Reading a mixed surface: how substitutions in a helical minibinder play out against an anti-sigma factor antagonist

The chemical problem here is a surface that is greasy and charged at once. The target is an anti-sigma factor antagonist from Streptomycetaceae. Its helices offer F43, Y45, L70 and F77 as hydrophobic or aromatic ground, but the acids E40 and D41 and the base R76 sit among them, and the loop residues Y49, G50 and P51 border the site. A binder has to cover the greasy parts without leaving a charge unanswered. Both the structures and the binding outcomes described here come from computation; nothing has been measured at the bench.

Target sequence: MDDGAGPAPRDLCIAHTVHPGAYLLTLHGTADAHTTEGLEDDFGYATAYGPRLVVDLSALTHGDETLLGLLVHARRFHDVELVGPLTPRFQRRLETAGVTAWFTVHPTLAAALNR

Starting binder, a 75-residue minibinder: MKSKEEILKELREKREKMHDEYKEELKEVLEKMEKASNEEAKRIFGKFIFRFYYSSDIKLREAFNEELKAFRELQ

This is the structural model for those sequences.
């Protein structure tokens, strides 16, 4: 197995911002098995901040099954809205999981926060 | 609107009625929240609830709905 080929670590940067009427998580970079350890905590921190969670994925270059699972779980606590554009691959991942209708995808952050 | 202290009192009362496997984890969470600022307590509780419901049944999820609402209103 290719465990010694040592790919360079890919980064996932997460920012938290509390807005009037919404909690904003901004993800930048790559969400994969190496970078999503601990991402559950970031979603957890949002849970006690109100019914509306906005997740900005416009700067996400890759999204994985862990991220998808957390978005779905977050709907237990929030009205979860996304900011796109989503990558075609992540869009297909939502479609394959059958959850596309569960998430409003705003074309810009301003559109999401203007409501 | 409830204070952090009122919410913690409610959580302590609920802890006394929980199965043993959950009591110790909630005790640790309550101790952390007691020492924390209001903002930190919200984060600690949110993390606990998010993780807790990821692995537990719906009945236990509903047990903390009032406290979640109260923490959401906490300044």
């Amino acid at each position: 197995m290719d465990d010694g080929a040592g790919p360079a670590p890919r980064d996932l940067c997460i920012a938290h911002t509390v807005h009037p009427g919404a909690y904003l998580l901004t993800l930048h970079g790559t969400a994969d098995a190496h970078t999503t350890e601990g991402l559950e905590d970031d979603f957890g921190y949002a849970t006690a901040y109100g019914p509306r969670l906005v997740v900005d994925l416009s700067a996400l270059t890759h999204g994985d099954e862990t991220l998808l699972g957390l978005l779905v779980h977050a709907r237990r606590f929030h009205d979860v809205e996304l900011v796109g554009p989503l990558t075609p691959r992540f869009q297909r991942r939502l479609e394959t999981a059958g959850v596309t209708a569960w998430f409003t995808v705003h074309p810009t952050l301003a559109a999401a926060l203007n409501r | 609107m409830k204070s952090k202290e009122e919410i913690l009192k409610e959580l302590r009362e609920k802890r006394e009625k929980m199965h043993d496997e959950y009591k110790e984890e909630l005790k640790e969470v309550l101790e952390k929240m007691e020492k924390a600022s209001n903002e930190e307590a919200k984060r600690i509780f949110g993390k606990f609830i998010f993780r807790f419901y990821y692995s537990s049944d719906i009945k236990l999820r509903e047990a903390f709905n009032e406290e979640l609402k109260a923490f959401r209103e906490l300044q």

In the starting model, helix 3 of the binder supplies most of the contacts. Its F50 lies against the target's E40, F43, G44, L70, H73, A74 and F77, while K47 forms a salt bridge with the target's D41. From helix 4, R72 hydrogen-bonds to the target's backbone. This design is the first baseline.

1. The first variant combines R43K and Y54D on helix 3 with N65M on helix 4. It is expected to be a stronger binder than the starting design, and it becomes the baseline. K43 keeps the contact that R43 had with the target's Y45. Y54 rested on the target's H73, whereas D54 forms a salt bridge with the target's R76. N65 had no steady partner, and M65 now covers the target's F77. The binder's R61 loses its contact with R76. A plausible reason for the gain is that an acid now answers R76 and a hydrophobic side chain meets F77, but the three substitutions are not separated.

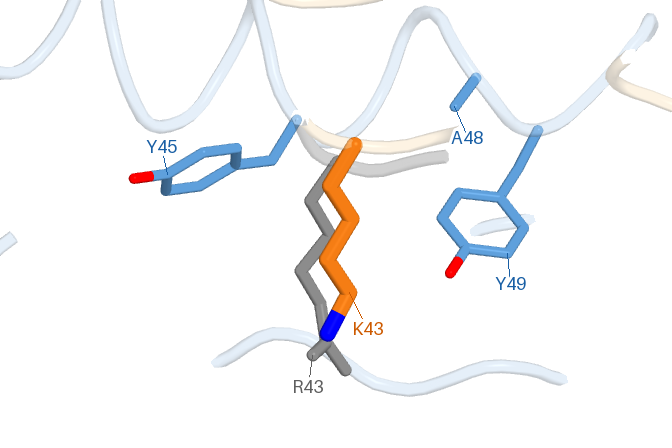
Close-up of R43K, with the old side chain in gray, the new one in orange and the target's Y45, A48 and Y49 in blue. Only one of the repeated predictions is pictured each time, with dashes for its possible hydrogen bonds; the text follows the consensus of the predictions, so the two can differ.

2. Next come F50M on helix 3 and R72N on helix 4. The pair is predicted to be very harmful, so the baseline stands. In the baseline, F50 touches seven target residues, among them F43, L70 and F77, and its backbone hydrogen-bonds to the target's H73. The side chain of R72 hydrogen-bonds to the backbone of the target's T47 and F77. The model finds no dependable placement for the variant, so its new contacts cannot be read. Probably methionine, which is not aromatic, and asparagine, which is shorter and uncharged, are poor stand-ins; which one costs more is unknown.

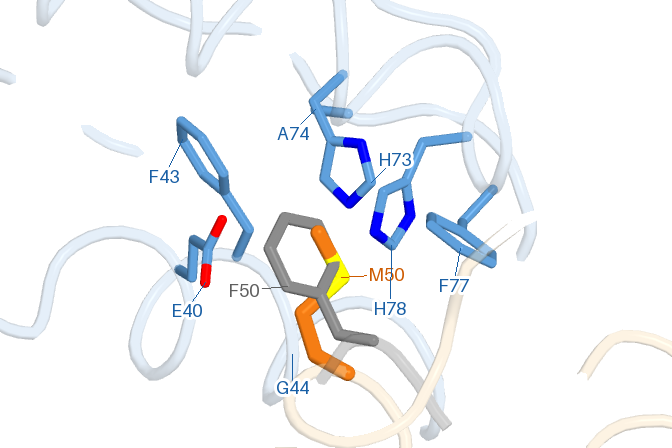
Close-up of F50M, with the target's E40, F43, G44, H73, A74, F77 and H78.

3. K42F and K43Y place two aromatic residues side by side on helix 3. This variant is far inferior by the score, and the baseline is kept. Before the change, K42 lies against the target's Y49 and K43 against its Y45. Afterward, the model gives no binding arrangement that can be trusted. One possible reason is the loss of two positive charges from a surface that carries acids, though neither lysine is seen pairing with one.

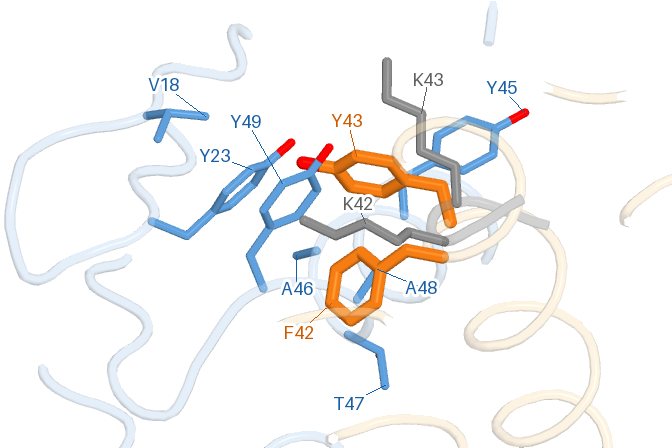
Close-up of K43Y and K42F, with the variant laid onto the earlier design's pose, near the target's Y45, A48 and Y49.

4. Three helix 3 substitutions arrive together: K42R, K47S and F50M. The variant is expected to be a much weaker binder and is not carried forward. K42 touches the target's Y49, and F50 covers the broad patch described above. K47 contacts the target's D41 and Y45, forms a salt bridge with D41, and shares a backbone-to-backbone hydrogen bond with G44. No reliable pose emerges for the variant. Serine is short and uncharged, so it cannot keep the salt bridge with D41, which may be part of the loss; F50M and K42R remain possible contributors.

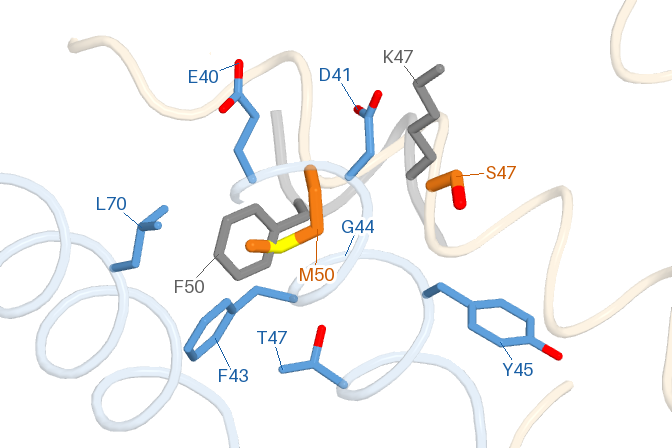
Close-up of F50M and K47S, with the target's E40, D41, F43, G44, Y45, T47 and L70.

5. This variant carries E39R and R51F, both on helix 3. It is predicted to be harmful, and the baseline does not change. E39 hydrogen-bonds to the target's Y49 and lies against it; R39 only grazes that tyrosine. At the other position, R51 has a marginal contact with the target's E40, and F51 makes a fuller one. The lost hydrogen bond to Y49 likely matters, and a phenyl ring brings no charge to answer E40. The two effects cannot be divided.

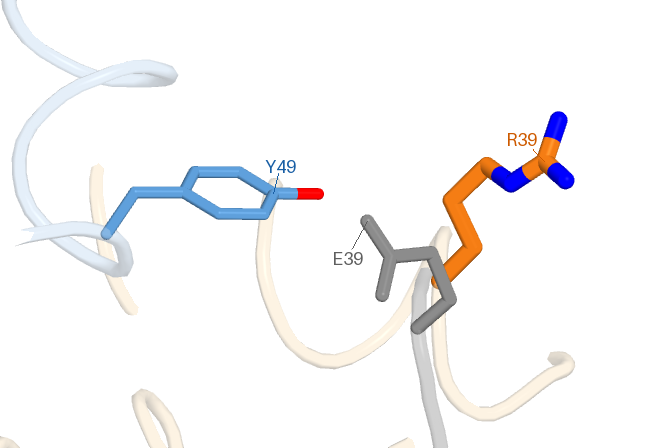
Close-up of E39R, with the target's Y49.

6. D54R on helix 3 is paired with L68F on helix 4. The variant is inferior by the score, so D54 and L68 stay. R54 gives up the salt bridge with the target's R76 and forms one with E40 instead, also touching L70 and H73. F68 keeps the contact with the target's T47 and adds F77, while the binder's R51 gains E40. These contacts look richer, so they do not explain the result by themselves. One inference is that R76 loses its acidic partner.

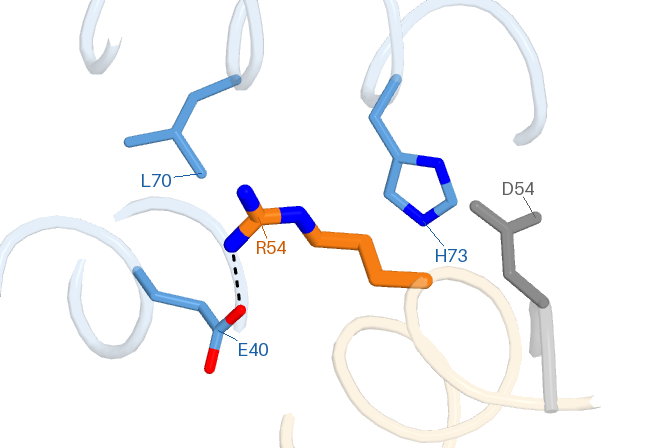
Close-up of D54R, with the old binder laid onto the new pose, near the target's E40, L70 and H73.

7. R72W is a single substitution on helix 4. It is expected to be a far weaker binder than the baseline, which is retained. R72 hydrogen-bonds through its side chain to the backbone of the target's T47 and F77, and lies against A48, Y49 and G50. With tryptophan there, the model does not commit to a pose. Tryptophan is bulky and uncharged, so it may not take over the arginine's polar role in this baseline, but without a pose that remains tentative.

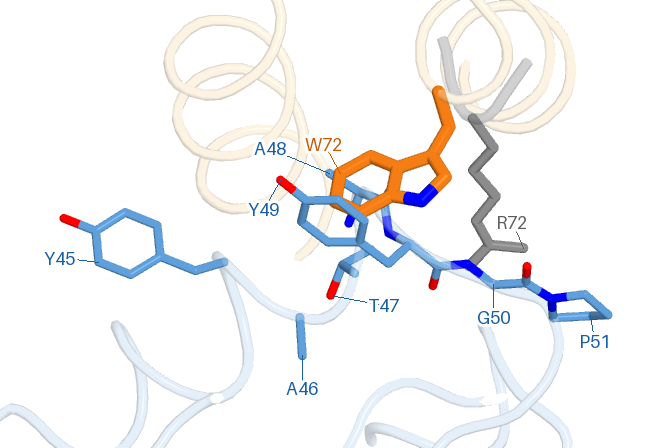
Close-up of R72W, with the variant laid onto the earlier design's pose, near the target's T47, A48, Y49, G50 and P51.

8. I49M changes one residue on helix 3. It is predicted to be harmless, with no real difference from the baseline, which keeps I49. Isoleucine and methionine both cover the target's F77. Both are hydrophobic and of similar size, which probably explains why the exchange is neutral.

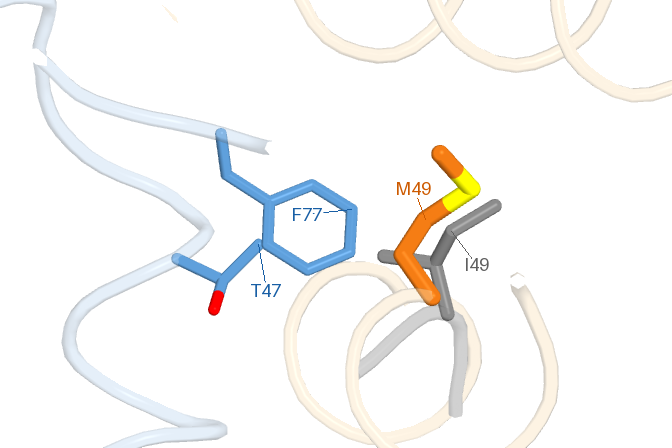
Close-up of I49M, with the target's T47 and F77.

9. F64M falls on helix 4. By the score it is level with the baseline, and it is not adopted. Neither F64 nor M64 has a steady contact with the target. Nearby, the binder's L68 picks up the target's F77, yet this brings no predicted gain. A neutral result is unsurprising for a side chain that does not meet the target.

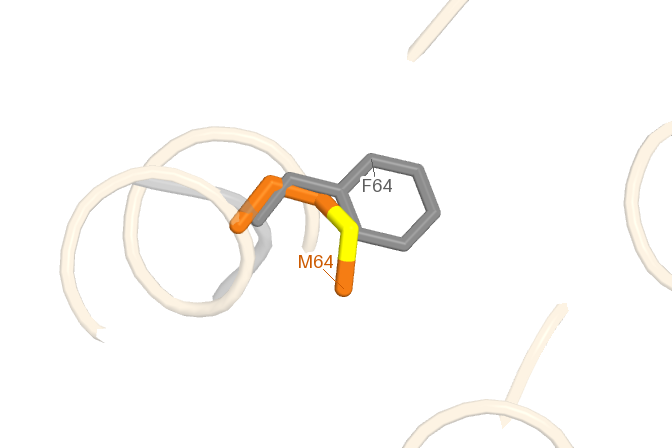
Close-up of F64M, where no target residue is near enough to be drawn.

10. K14L on helix 1 is combined with I49M on helix 3. The variant is expected to be a stronger binder, and it becomes the new baseline. M49 covers the target's F77 just as I49 did, and residue 14 touches nothing on the target before or after. Since I49M alone was neutral in the same baseline, the gain seems to depend on K14L, by itself or together with M49. The contacts do not show how; an effect within the binder is possible.

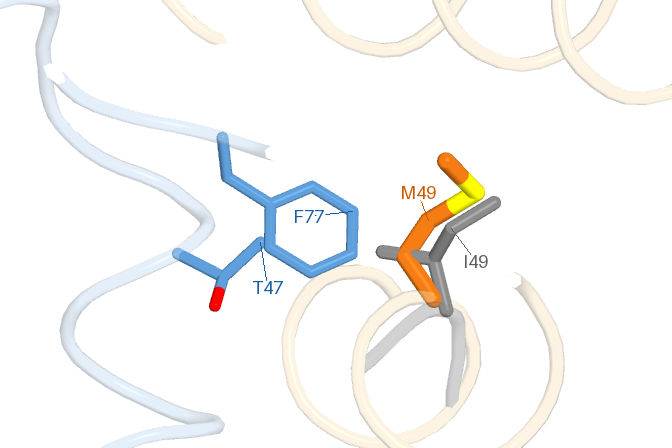
Close-up of I49M, with the target's T47 and F77.

11. L68A trims a single side chain on helix 4. It is predicted to be very harmful, and L68 is kept. Leucine lies against the target's T47; alanine has no steady contact with the target at all. The likely reason is size, since alanine is too small to fill the space that leucine occupied. Because nothing else changes, the predicted loss belongs to this substitution.

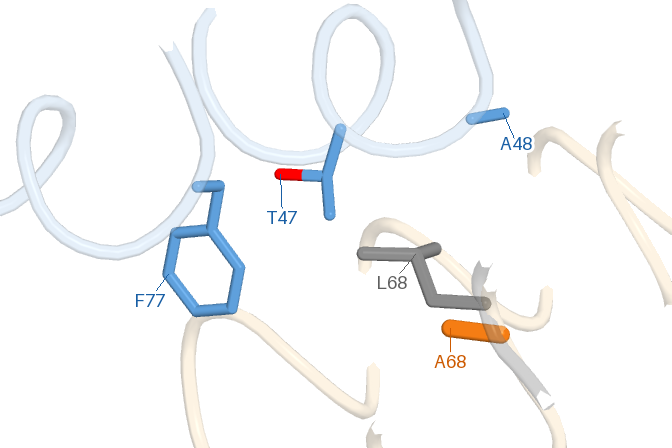
Close-up of L68A, with the target's T47, A48 and F77.

12. S56F lies in a binder loop, outside the contact surface. The variant is superior by the score and replaces the baseline. Neither S56 nor F56 has a steady contact with the target. The one recorded change is elsewhere: the binder's K42 now also touches the target's A48. Any benefit is therefore presumably indirect, and the contacts do not reveal its route.

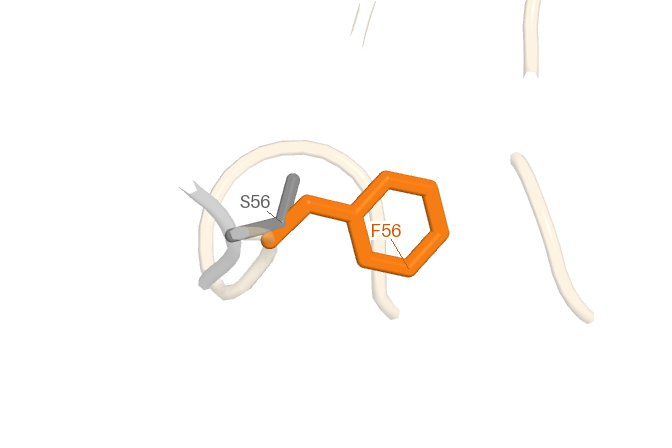
Close-up of S56F, where no target residue is near enough to be drawn.

13. D20G on helix 2 accompanies R72W on helix 4. Together they are predicted to make no meaningful difference, and the baseline stays. Residue 20 does not touch the target in either form. W72 keeps a side-chain hydrogen bond to the backbone of the target's T47 but loses the one to F77. It still covers A48, Y49 and G50, and adds P51, F77 and H78. The binder's L68 gains F77, while K42 loses A48. The wider aromatic contact may offset the lost polar one. R72W alone fared far worse in an earlier baseline; whether D20G or the changed background accounts for the difference is unresolved.

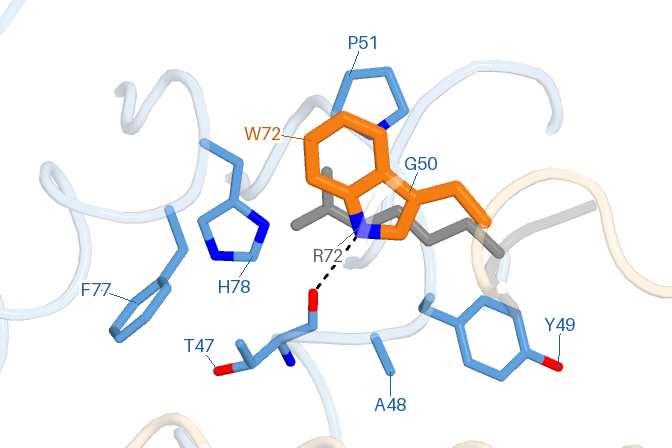
Close-up of R72W, with the target's T47, A48, Y49, G50, P51, F77 and H78.

14. This variant joins K47E and Y53R on helix 3 with M65A on helix 4. It is far inferior by the score and is set aside. K47 holds the salt bridge with the target's D41, Y53 lies against R76 and F77, and M65 covers F77. The variant has no pose worth interpreting. K47E would bring an acid toward D41, and Y53R a base toward R76, so repulsion between like charges is a reasonable inference. The share due to M65A is unknown.

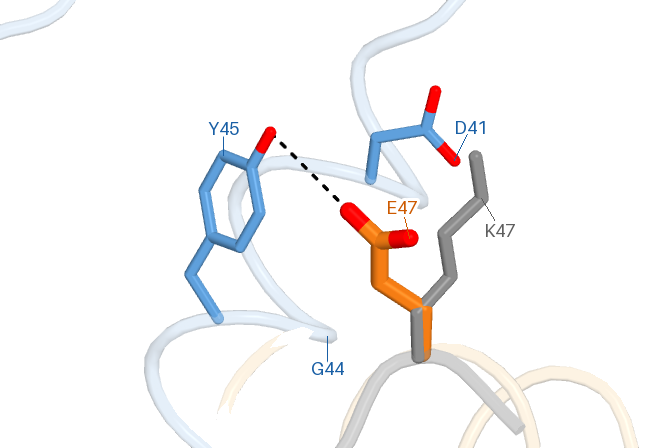
Close-up of K47E, with the target's D41, G44 and Y45.

15. M65L is a lone substitution on helix 4. It is predicted to be harmless, about equal to the baseline, and M65 remains. Leucine covers the target's F77 as methionine did, and the binder's L68 gains a contact with F77 too. Two hydrophobic side chains of similar size appear to serve equally well here.

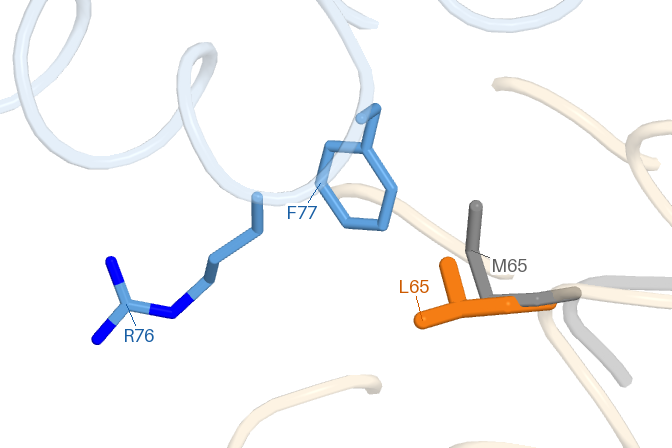
Close-up of M65L, with the target's R76 and F77.

16. K42M, K43W and G46T all fall on helix 3. The variant is expected to be a much weaker binder, so the baseline holds. K42 lies against the target's A48 and Y49, and K43 against its Y45. G46 has only slight contact with G44, T47 and A48. The model offers no convincing placement for the changed binder. Threonine adds bulk where glycine sits close to the target, which may disturb the fit, but the two lysine replacements could matter as much.

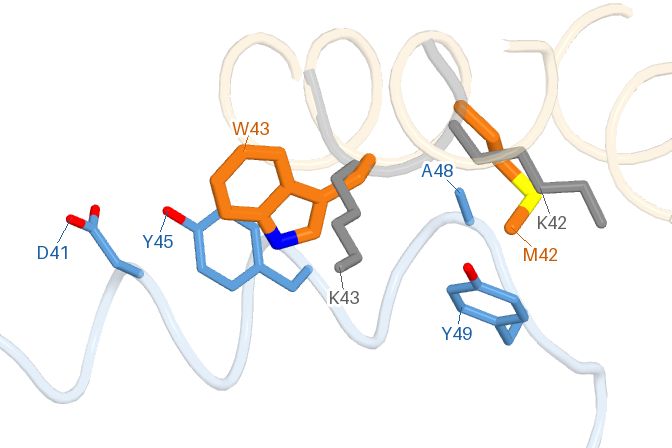
Close-up of K43W and K42M, with the variant laid onto the earlier design's pose, near the target's D41, Y45, A48 and Y49.

17. E39D on helix 3 comes with R72M on helix 4. The pair is predicted to be harmful, and the baseline is unchanged. E39 hydrogen-bonds to the target's Y49 through its side chain; at D39 the bond to Y49 comes from the binder's backbone. M72 still touches the target's A48 and G50, but loses Y49 and both hydrogen bonds to the backbone of T47 and F77. Methionine cannot replace arginine's polar side chain, which is a likely reason for the loss, although E39D may contribute.

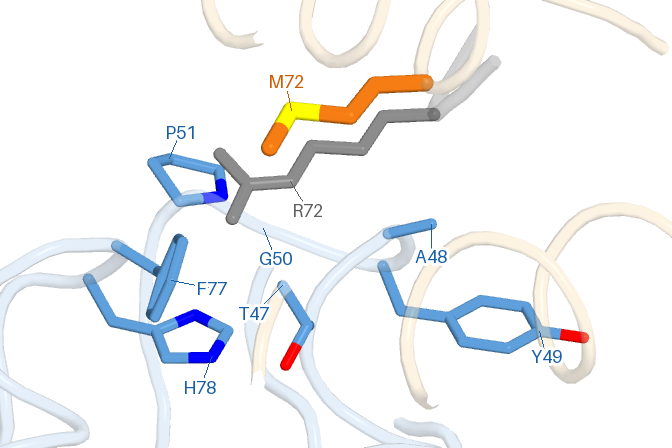
Close-up of R72M, with the target's T47, A48, Y49, G50, P51, F77 and H78.

The best design overall is the baseline set by S56F. It carries K14L, R43K, I49M, Y54D, S56F and N65M, and is predicted to be a far stronger binder than the starting design.

Final binder: MKSKEEILKELRELREKMHDEYKEELKEVLEKMEKASNEEAKKIFGKFMFRFYDSFDIKLREAFMEELKAFRELQ

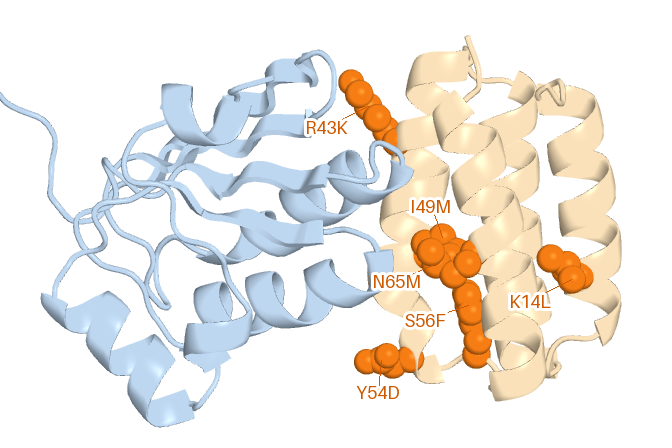
The whole final complex, with the target in pale blue, the binder in pale orange and the side chains that differ from the start as orange spheres.

What this target wants, as far as the predictions show, is a hydrophobic core with matched charges around it. F50 is the broadest contact, and the predictions favor keeping its aromatic ring; both variants with F50M fare far worse, though always with other substitutions. The target's F77 wants hydrophobic neighbors at binder positions 49 and 65, where isoleucine or methionine, and methionine or leucine, are interchangeable. Position 68 calls for leucine: alanine alone is far worse, and phenylalanine was tried only beside D54R, in a weaker variant.

Around that core, K47 suits the target's D41, and D54 suits its R76. Substitutions that remove or reverse these charges appear only in weaker variants, never alone. At position 72, a long side chain that can hydrogen-bond to the target's backbone is favored. Arginine is the safest choice, while tryptophan depends on its context. E39 is best kept for its hydrogen bond to Y49, and lysines at 42 and 43 are the best-supported choices beside Y49 and Y45, with the same caution about combined edits.

The things to avoid are a shortened side chain at 68, like charges facing D41 or R76, and several changes at once along helix 3. Positions away from the interface still deserve attention: S56F, and probably K14L, are predicted to help without touching the target, for reasons the contacts leave open.